User: The target is a YbjN domain-containing protein from an unclassified Corynebacterium.

Target sequence: MDFMRNLKEVIPASLDTIAEVLDEEMLIYQRTTSEGLEVLVVEFESHTVTFAMDEGTLMANAYWRGTPTWEDHVTVMIHVNDWNASMMYPKMTYVEQASLFPNSPESEAVANNLKISVSRWLDVRAGLSFMQAGAFVVTSIDSFVRSMNWLDEQFPELVQWESGDATEQQEGGEQ

Starting minibinder: MTMREELRELLVERLKEVFGSEEEAREYAATGDGAVVFFLFADRIAYSPAEGNDPPSLVAFLRSIL

Predicted complex (target, then binder):
């Protein structure tokens, strides 16, 4: 029972503190291990946010639901650059989807695909207060939602499967 | 109370010192500009050392962005 805590007290940084924030926000999360690092995984309607901590760095990351291809590459570069030039955070980048499945037959199936991600990080070598942890979680989740919505607007054709109604899809029978 | 609600109330308390009125502080915090200010306020708290998030420092920060 930890209902009596000092919000401003700085303690050694831990994902347990992040998990406590998620509990207070009433967000369901899974705790797992990825490449030797413990991660907290929070699923939202259109994307998944991960929190991880490695050697004094607290990180948040999410991938956009759309899947551009190399045919879209110049457009992706322009939009990613525009976001980073105009927004302080999250940092936006893209990778080849195949790089997420190294040495796997699945990588050939996605060889033409790109994935766009957003991330934030915080140096926590000096420790972390609960108030700082809460602020980091809240702002990361909110900014990721904003960046994902922004990406949906830049690539409407890549995400127009369920968000539009039938009239927006222009079913063939109406043309 | 969630962390988002705690941060909102902290913002209102600091805005009260800027505007001189809890009514004005809450009214402002409920606006679209207030939502932007909330984000900047929370971001400042996350990235500043705990001793830099004392009430006078947070009020000075709010004065600097309002």
């Amino acid at each position: 029972m930890d209902f009596m805590r000092n919000l401003k007290e700085v303690i050694p940084a831990s994902l347990d503190t992040i998990a406590e924030v998620l509990d207070e926000e009433m967000l369901i999360y899974q705790r797992t291990t990825s490449e030797g690092l413990e991660v907290l995984v929070v699923e939202f309607e259109s994307h998944t946010v991960t929190f991880a901590m490695d050697e004094g760095t607290l990180m948040a990351n999410a991938y956009w639901r759309g899947t551009p291809t190399w045919e879209d590459h110049v457009t992706v570069m322009i939009h990613v650059n525009d976001w980073n030039a105009s927004m302080m955070y999250p940092k936006m980048t893209y990778v080849e989807q195949a790089s997420l499945f190294p040495n796997s037959p699945e990588s050939e199936a996605v060889a033409n695909n790109l994935k766009i991600s957003v991330s934030r990080w915080l140096d926590v070598r000096a420790g972390l207060s609960f108030m700082q942890a809460g602020a980091f979680v809240v702002t990361s989740i909110d900014s990721f939602v904003r960046s994902m919505n922004w990406l949906d607007e830049q690539f409407p054709e890549l995400v127009q499967w369920e968000s539009g109604d039938a009239t927006e899809q222009q079913e063939g029978g109406e043309q | 109370m969630t962390m988002r609600e705690e941060l909102r109330e902290l913002l209102v308390e600091r805005l009260k010192e800027v505007f001189g009125s809890e009514e004005e502080a809450r009214e402002y915090a409920a606006t679209g500009d207030g939502a932007v200010v909330f984000f900047l306020f929370a971001d400042r708290i996350a990235y500043s050392p705990a001793e830099g998030n004392d009430p006078p420092s947070l009020v000075a920060f709010l004065r600097s962005i309002l």

Advisor: All structures and binding effects here are computed, and only experiments could confirm them.

User: The binder's Glu6, in helix 1, sits near the target's like-charged Glu24. Weaker or stronger: the mutant with E6Q?

Advisor: Neither, by prediction. Gln6 replaces the like-charge pairing with a hydrogen bond to Glu24, but this appears to count for little. The starting design remains the reference.

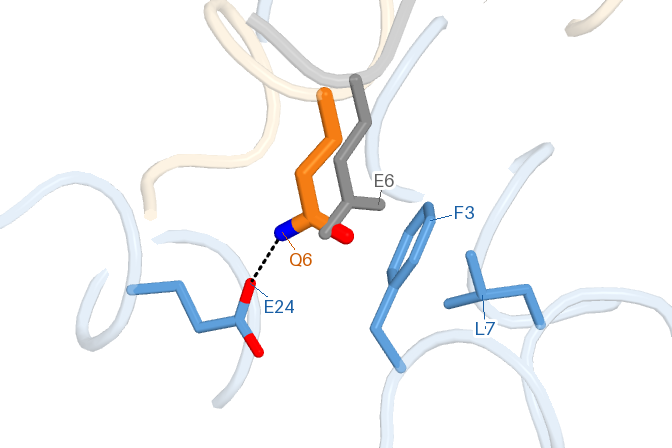
E6Q beside the target's Phe3, Leu7 and Glu24, with the old side chain gray, the new one orange and target residues blue. These views use one predicted model apiece and draw its polar contacts as dashes; the text follows the consensus of the predictions, so the two can differ.

User: The binder's Met3 lies against the target's Phe130 and Gly134 and hydrogen-bonds through the backbone to Glu25. Its Ala46, in helix 3, touches Ala135 and Phe136, with a backbone bond to Gln132, and its loop residue Ala50 grazes Lys8 and Val10. Would binding stay the same with M3F/A46I/A50I?

Advisor: No, it is predicted to decrease. Phe3 reaches the target's Val21 and Glu24 but loses the Glu25 bond, Ile46 adds Leu122, and Ile50 finds no steady partner. The binder's Ile45 also loses the target's Ala135, and its Tyr47 loses Arg120. The added bulk may unseat helix 3, though no single swap can be blamed.

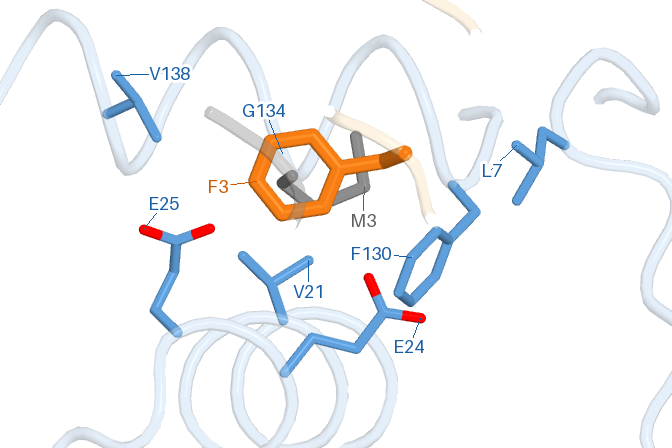
M3F among the target's Val21, Glu24, Glu25, Phe130 and Gly134.

User: The binder's Asp43, in helix 3, rests on the target's Tyr89 and forms a salt bridge with Arg120. Tell me what D43N does to affinity.

Advisor: It raises predicted affinity, and this mutant becomes the reference. Asn43 keeps Tyr89 and hydrogen-bonds to both Arg120 and Thr139, while the binder's Tyr47 gains contact with Tyr89. An amide can donate as well as accept hydrogen bonds, and it is easier to bury than a charge, which may outweigh the lost salt bridge.

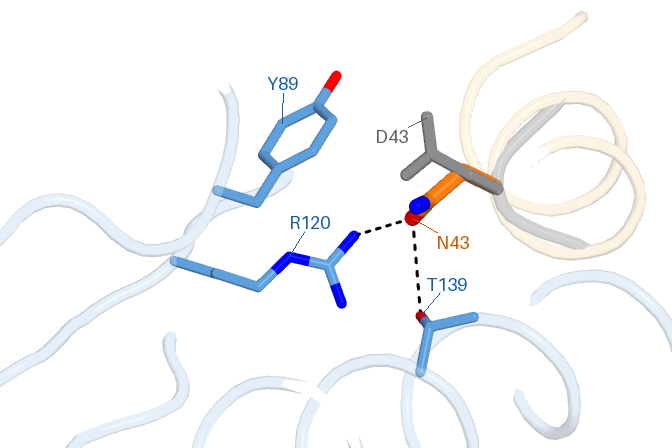
D43N with the target's Tyr89, Arg120 and Thr139.

User: The binder's Val36, earlier in that helix, has no steady target contact. Any binding benefit from V36E?

Advisor: Yes, a predicted benefit. Glu36 forms a salt bridge with the target's Arg146, and the binder's Phe39 now leans on that arginine too. The longer, acidic side chain probably reaches a partner that valine could not use. The reference now carries D43N/V36E.

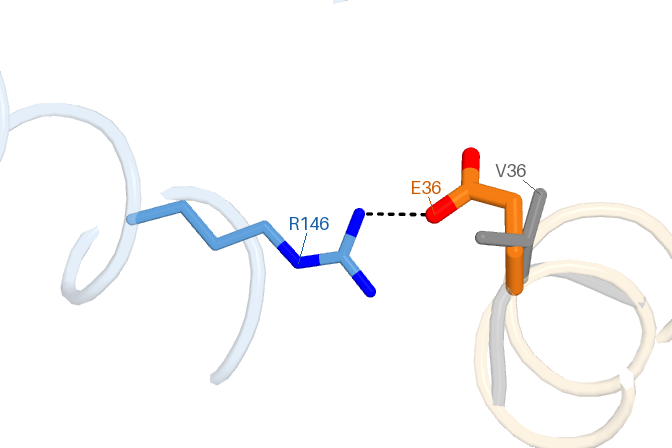
V36E and the target's Arg146.

User: The binder's Leu7 nestles against the target's Met131, Ala135 and Val138. In helix 3, its Ala35 brushes Arg146 and its Phe38 touches Val138. Weaker or stronger with L7Y/A35G/F38V?

Advisor: Much weaker in the prediction, with no reliable binding arrangement. Tyrosine could crowd the nonpolar patch, glycine could loosen the helix, and valine could leave a gap, but their effects cannot be separated here.

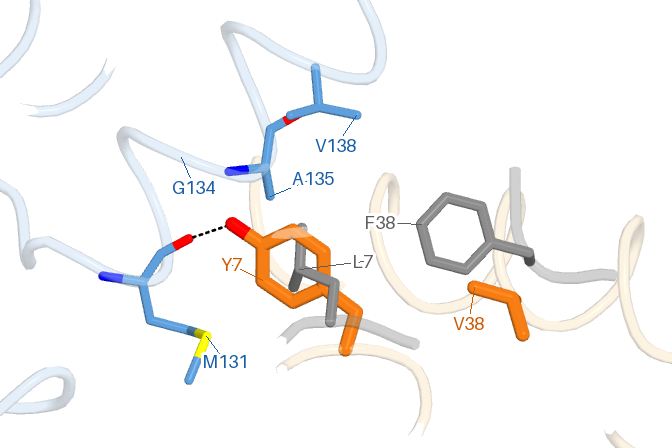
L7Y and F38V with the target's Met131, Gly134, Ala135 and Val138.

User: In the reference, the binder's Glu6 touches the target's Leu7. Its Phe39 covers Tyr89, Thr139, Ser143 and Arg146, and its Ala46 still meets Gln132, Ala135 and Phe136. If E6F/F39T/A46T were the only difference, would binding hold steady?

Advisor: No, the model has it falling. Phe6 adds the target's Met131, and Thr46 adds Leu122 and hydrogen bonds to the backbone of Ala135 and Phe136. But Thr39 only skims its neighbors, the binder's Glu36 loses its salt bridge, and its Asn43 loses Thr139. Removing the broad ring at 39 is a plausible cause, though it is not isolated.

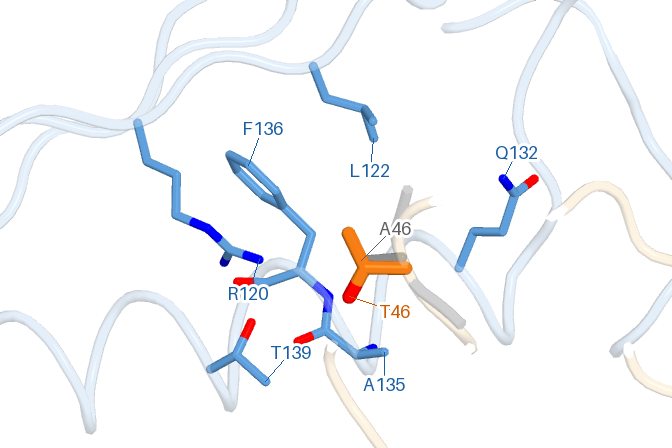
A46T near the target's Leu122, Gln132, Ala135 and Phe136.

User: With the binder's Glu6 now resting on the target's Leu7, tell me what E6Q alone does to affinity.

Advisor: It leaves predicted affinity about where it was. Gln6 again hydrogen-bonds to the target's Glu24, and again that seems to matter little. The reference stays.

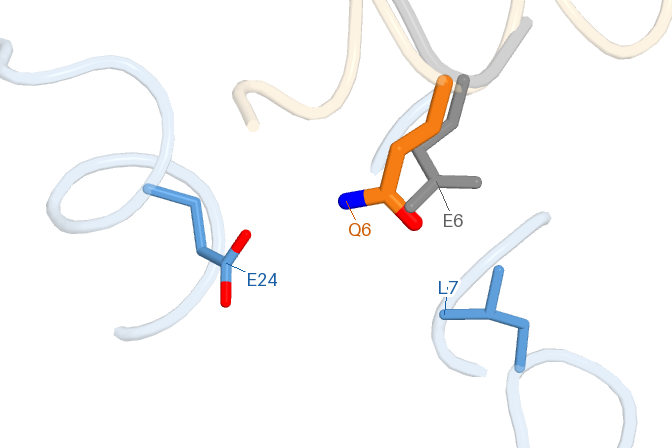
E6Q with the target's Leu7 and Glu24.

User: The binder's Met1 just reaches the target's Glu24, its Ile45 in helix 3 sits on Met131 and Ala135, and its Ala50 grazes Lys8 and Val10. Any benefit from M1S/I45T/A50L?

Advisor: None, the set is a large predicted liability. Ser1 still grazes Glu24, Thr45 loses Met131, and Leu50 has no stable contact. The binder's Arg14 comes near the target's like-charged Lys8, and its Asn43 loses the hydrogen bond to Thr139. A smaller, more polar residue at 45 likely covers the nonpolar surface poorly, but the other swaps may contribute.

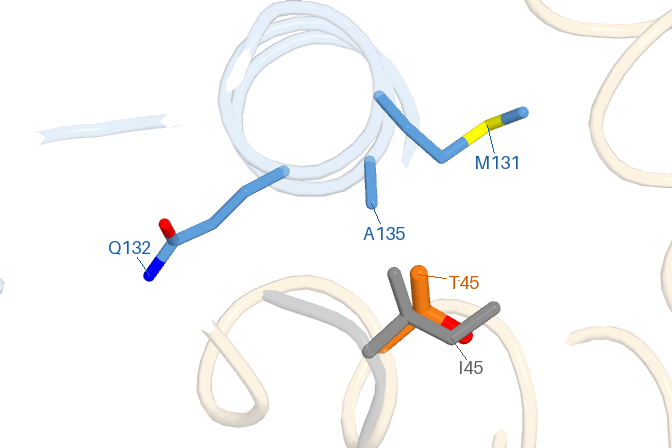
I45T beside the target's Met131, Gln132 and Ala135.

User: The binder's Leu58, in helix 4, makes no lasting contact with the target. Weaker or stronger with L58H?

Advisor: Far weaker, as modelled. His58 makes none either, and the binder's Ala50 even settles onto the target's Val10, so the contacts don't explain the drop. Perhaps the leucine supports the binder's own fold.

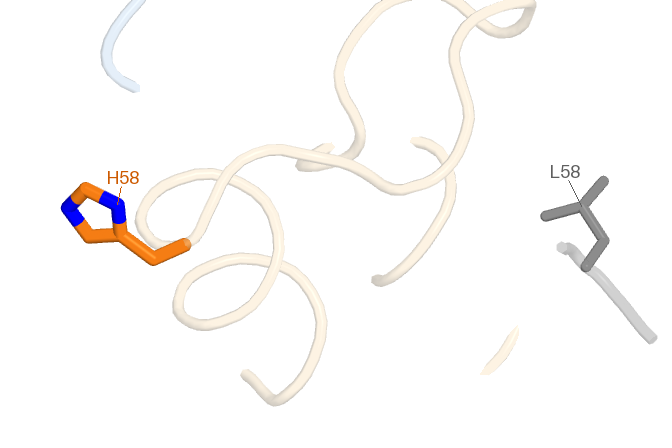
L58H, with the old binder laid onto the new pose and no target residue close enough to draw.

User: The binder's Glu6 touches the target's Leu7, its Ala50 grazes Lys8 and Val10, and its Asn53, in the same loop as Ala50, has no steady partner. Would binding be unchanged with E6Q/A50V/N53H?

Advisor: No, it is expected to increase, and all three swaps join the reference. Val50 fits against the target's Val10 and Gln132, and His53 also lies on Gln132. Gln6 only brushes Leu7 and Glu24, and the binder's Ala46 loses its backbone bond to Gln132. Since E6Q alone was neutral twice, the loop swaps are the likelier source of the gain, though neither is tested alone.

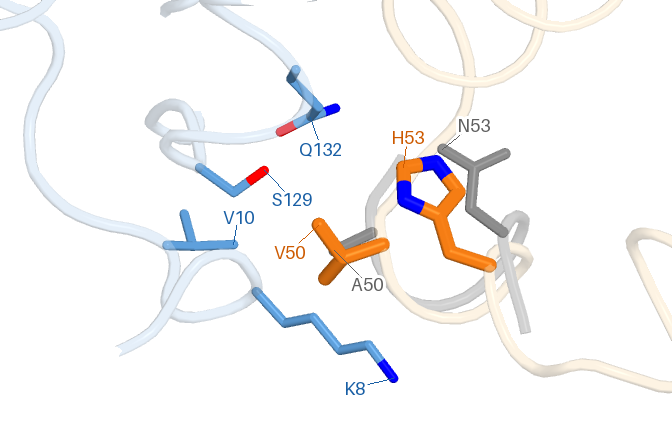
A50V and N53H with the target's Lys8, Val10, Ser129 and Gln132.

User: The binder's Met1 grazes the target's Glu24. Its Met3 bonds through the backbone to Glu25 and lies on Phe130, Met131 and Gly134, while its Phe39 covers Tyr89, Thr139 and Ser143. Tell me what M1R/M3K/F39T does to affinity.

Advisor: It sharply lowers predicted affinity, and the binder docks differently. Arg1 has no steady contact, Lys3 moves to the target's Met26, and Thr39 to Ile28. Giving up two nonpolar anchors at once probably undermines the original fit.

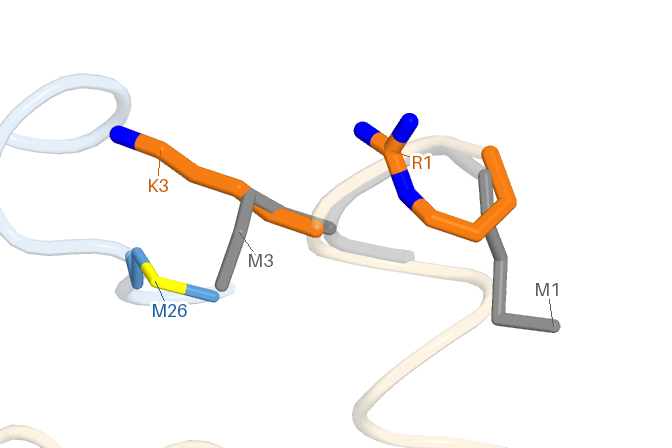
M3K and M1R with the target's Met26, the old binder laid onto the new pose.

User: The binder's Glu13, in helix 1, has no regular target partner. Any benefit from E13S?

Advisor: No benefit and no harm are predicted. Ser13 has no partner either, which probably explains it, although the binder's Leu7 slips off the target's Val138. The swap is not kept.

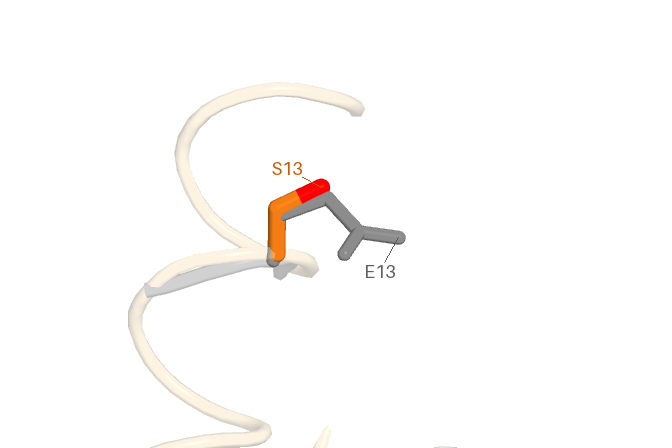
E13S, with no target residue close enough to draw.

User: The binder's Met3 sits at the target's Glu25, Phe130, Met131 and Gly134, and its Ala46 on Ala135 and Phe136. Its Tyr47 contacts Tyr89, Arg120, Leu122 and Phe136, hydrogen-bonding to Arg120 and the Trp121 backbone. Weaker or stronger with M3H/A46Q/Y47W?

Advisor: Far weaker by prediction, and no trustworthy complex emerges. Histidine and glutamine bring polar groups to largely nonpolar sites, while tryptophan is bulkier than tyrosine and lacks its hydroxyl. Any of these could be responsible.

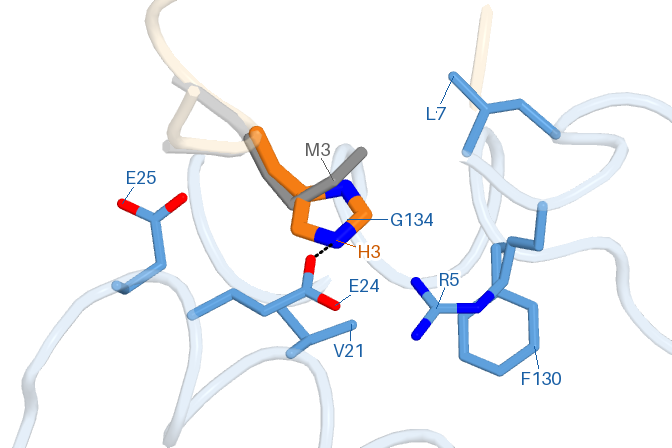
M3H amid the target's Val21, Glu24, Glu25, Phe130 and Gly134.

User: The binder's Leu7 rests on the target's Met131, Ala135 and Val138. If L7Q were the only difference, would binding remain the same?

Advisor: No, computed binding drops steeply, with no dependable placement of the binder. Glutamine's amide likely finds little to bond with on this nonpolar patch. Together with the earlier mutant containing tyrosine here, that suggests the site prefers a leucine-sized hydrocarbon.

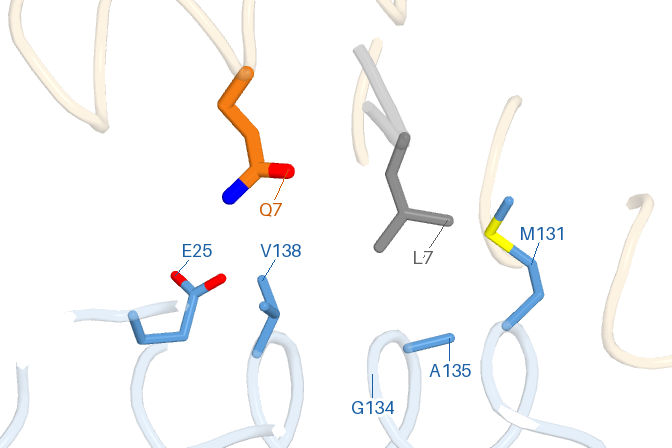
L7Q laid onto the earlier design's pose, near the target's Met131, Ala135 and Val138.

User: The binder's Glu27, in helix 2, has no steady target contact. Tell me what E27R does to affinity.

Advisor: It leaves predicted affinity essentially unchanged. Arg27 doesn't engage the target either, so the charge reversal probably goes unnoticed. The reference stays.

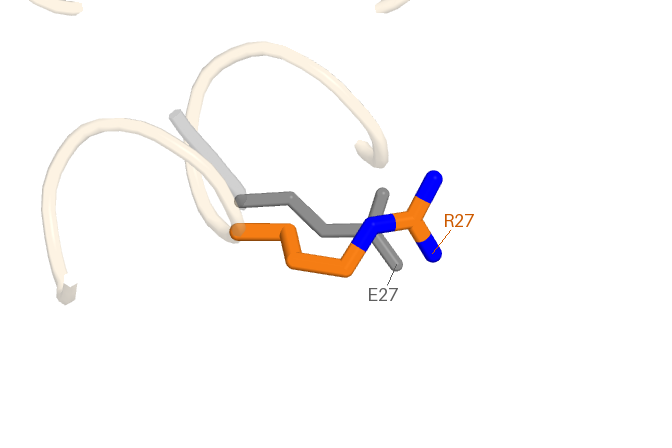
E27R, with no target residue near enough to show.

User: The binder's Ile45 sits on the target's Met131 and Ala135. Any benefit from I45K?

Advisor: None, it is a severe liability in the model, which cannot place the binder with confidence. Lysine probably forces a charge against nonpolar surface. That agrees with the earlier mutant containing threonine here, and this time the swap stands alone.

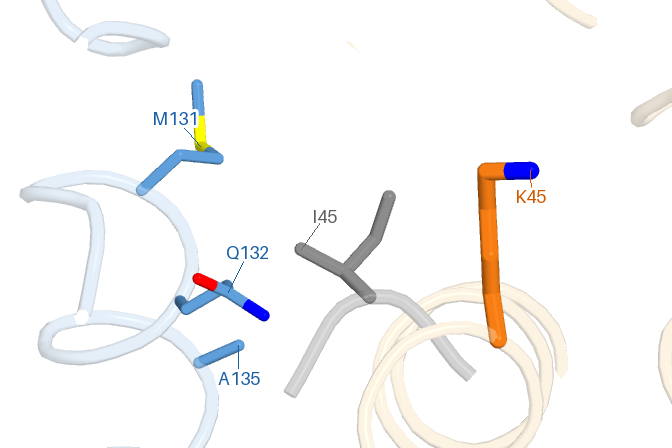
I45K laid onto the earlier design's pose, with the target's Met131, Gln132 and Ala135.

User: The binder's Asp33, in helix 3, makes no consistent target contact. Weaker or stronger with D33R?

Advisor: Neither, as computed. Arg33 also stays clear of the target, which likely makes its charge unimportant. The binder's Leu7 loses the target's Val138 without evident cost, and the reference is unchanged.

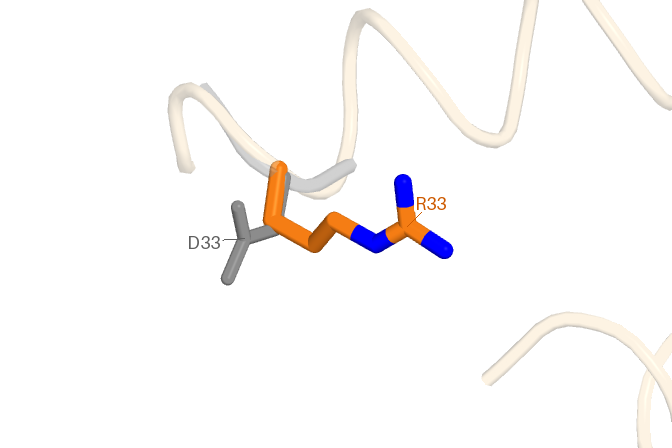
D33R, with no target residue within drawing range.

User: The binder's Ala42, in helix 3, lightly touches the target's Ala135 and Thr139. Would binding stay the same with A42K?

Advisor: No, it is predicted to fall heavily, leaving no credible bound arrangement. Alanine's light contact probably reflects a tight space between helices, with no room for a long, charged side chain.

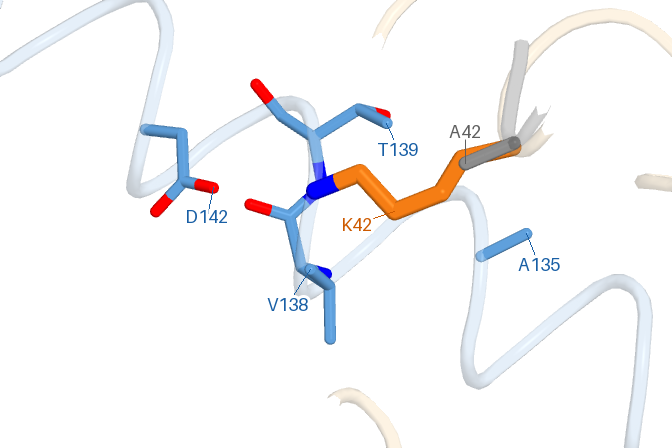
A42K laid onto the earlier design's pose, near the target's Ala135, Val138, Thr139 and Asp142.

User: Which design comes out best overall, and what does this target want?

Advisor: The best carries E6Q/V36E/D43N/A50V/N53H. It has a confidently modelled interface and is predicted to bind far better than the start.

Final sequence: MTMREQLRELLVERLKEVFGSEEEAREYAATGDGAEVFFLFANRIAYSPVEGHDPPSLVAFLRSIL

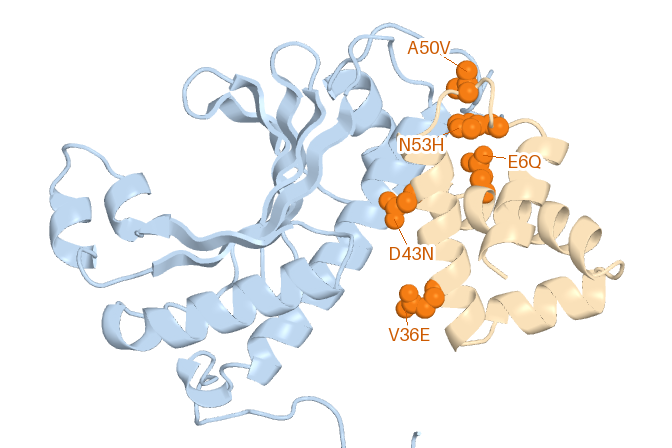
The whole final complex, with the target pale blue, the binder pale orange and side chains that differ from the start as orange spheres.

The predictions favor nonpolar side chains along the target helix bearing Phe130, Met131, Ala135 and Val138. The binder supplies Met3, Leu7, Phe38 and Ile45, with the clearest evidence at 7 and 45. Small residues seem to suit binder positions 42 and 46, and aromatic rings 39 and 47, although only 42 is tested alone.

Around that core, they favor a neutral amide at binder position 43 for the target's Arg120 and Thr139, and an acid at 36 for Arg146. The binder's Arg4 pairs with the target's Asp142 but is never varied. In the binder's loop, Val50 and His53 together appear useful against the target's Val10 and Gln132, whereas isoleucine and leucine at 50 find no steady hold.

The swaps tried at binder positions 13, 27 and 33, and glutamine at 6, make little predicted difference. The predictions argue against polar or charged groups on the nonpolar patch, a long side chain at 42, and histidine in place of Leu58, even though it has no steady target contact.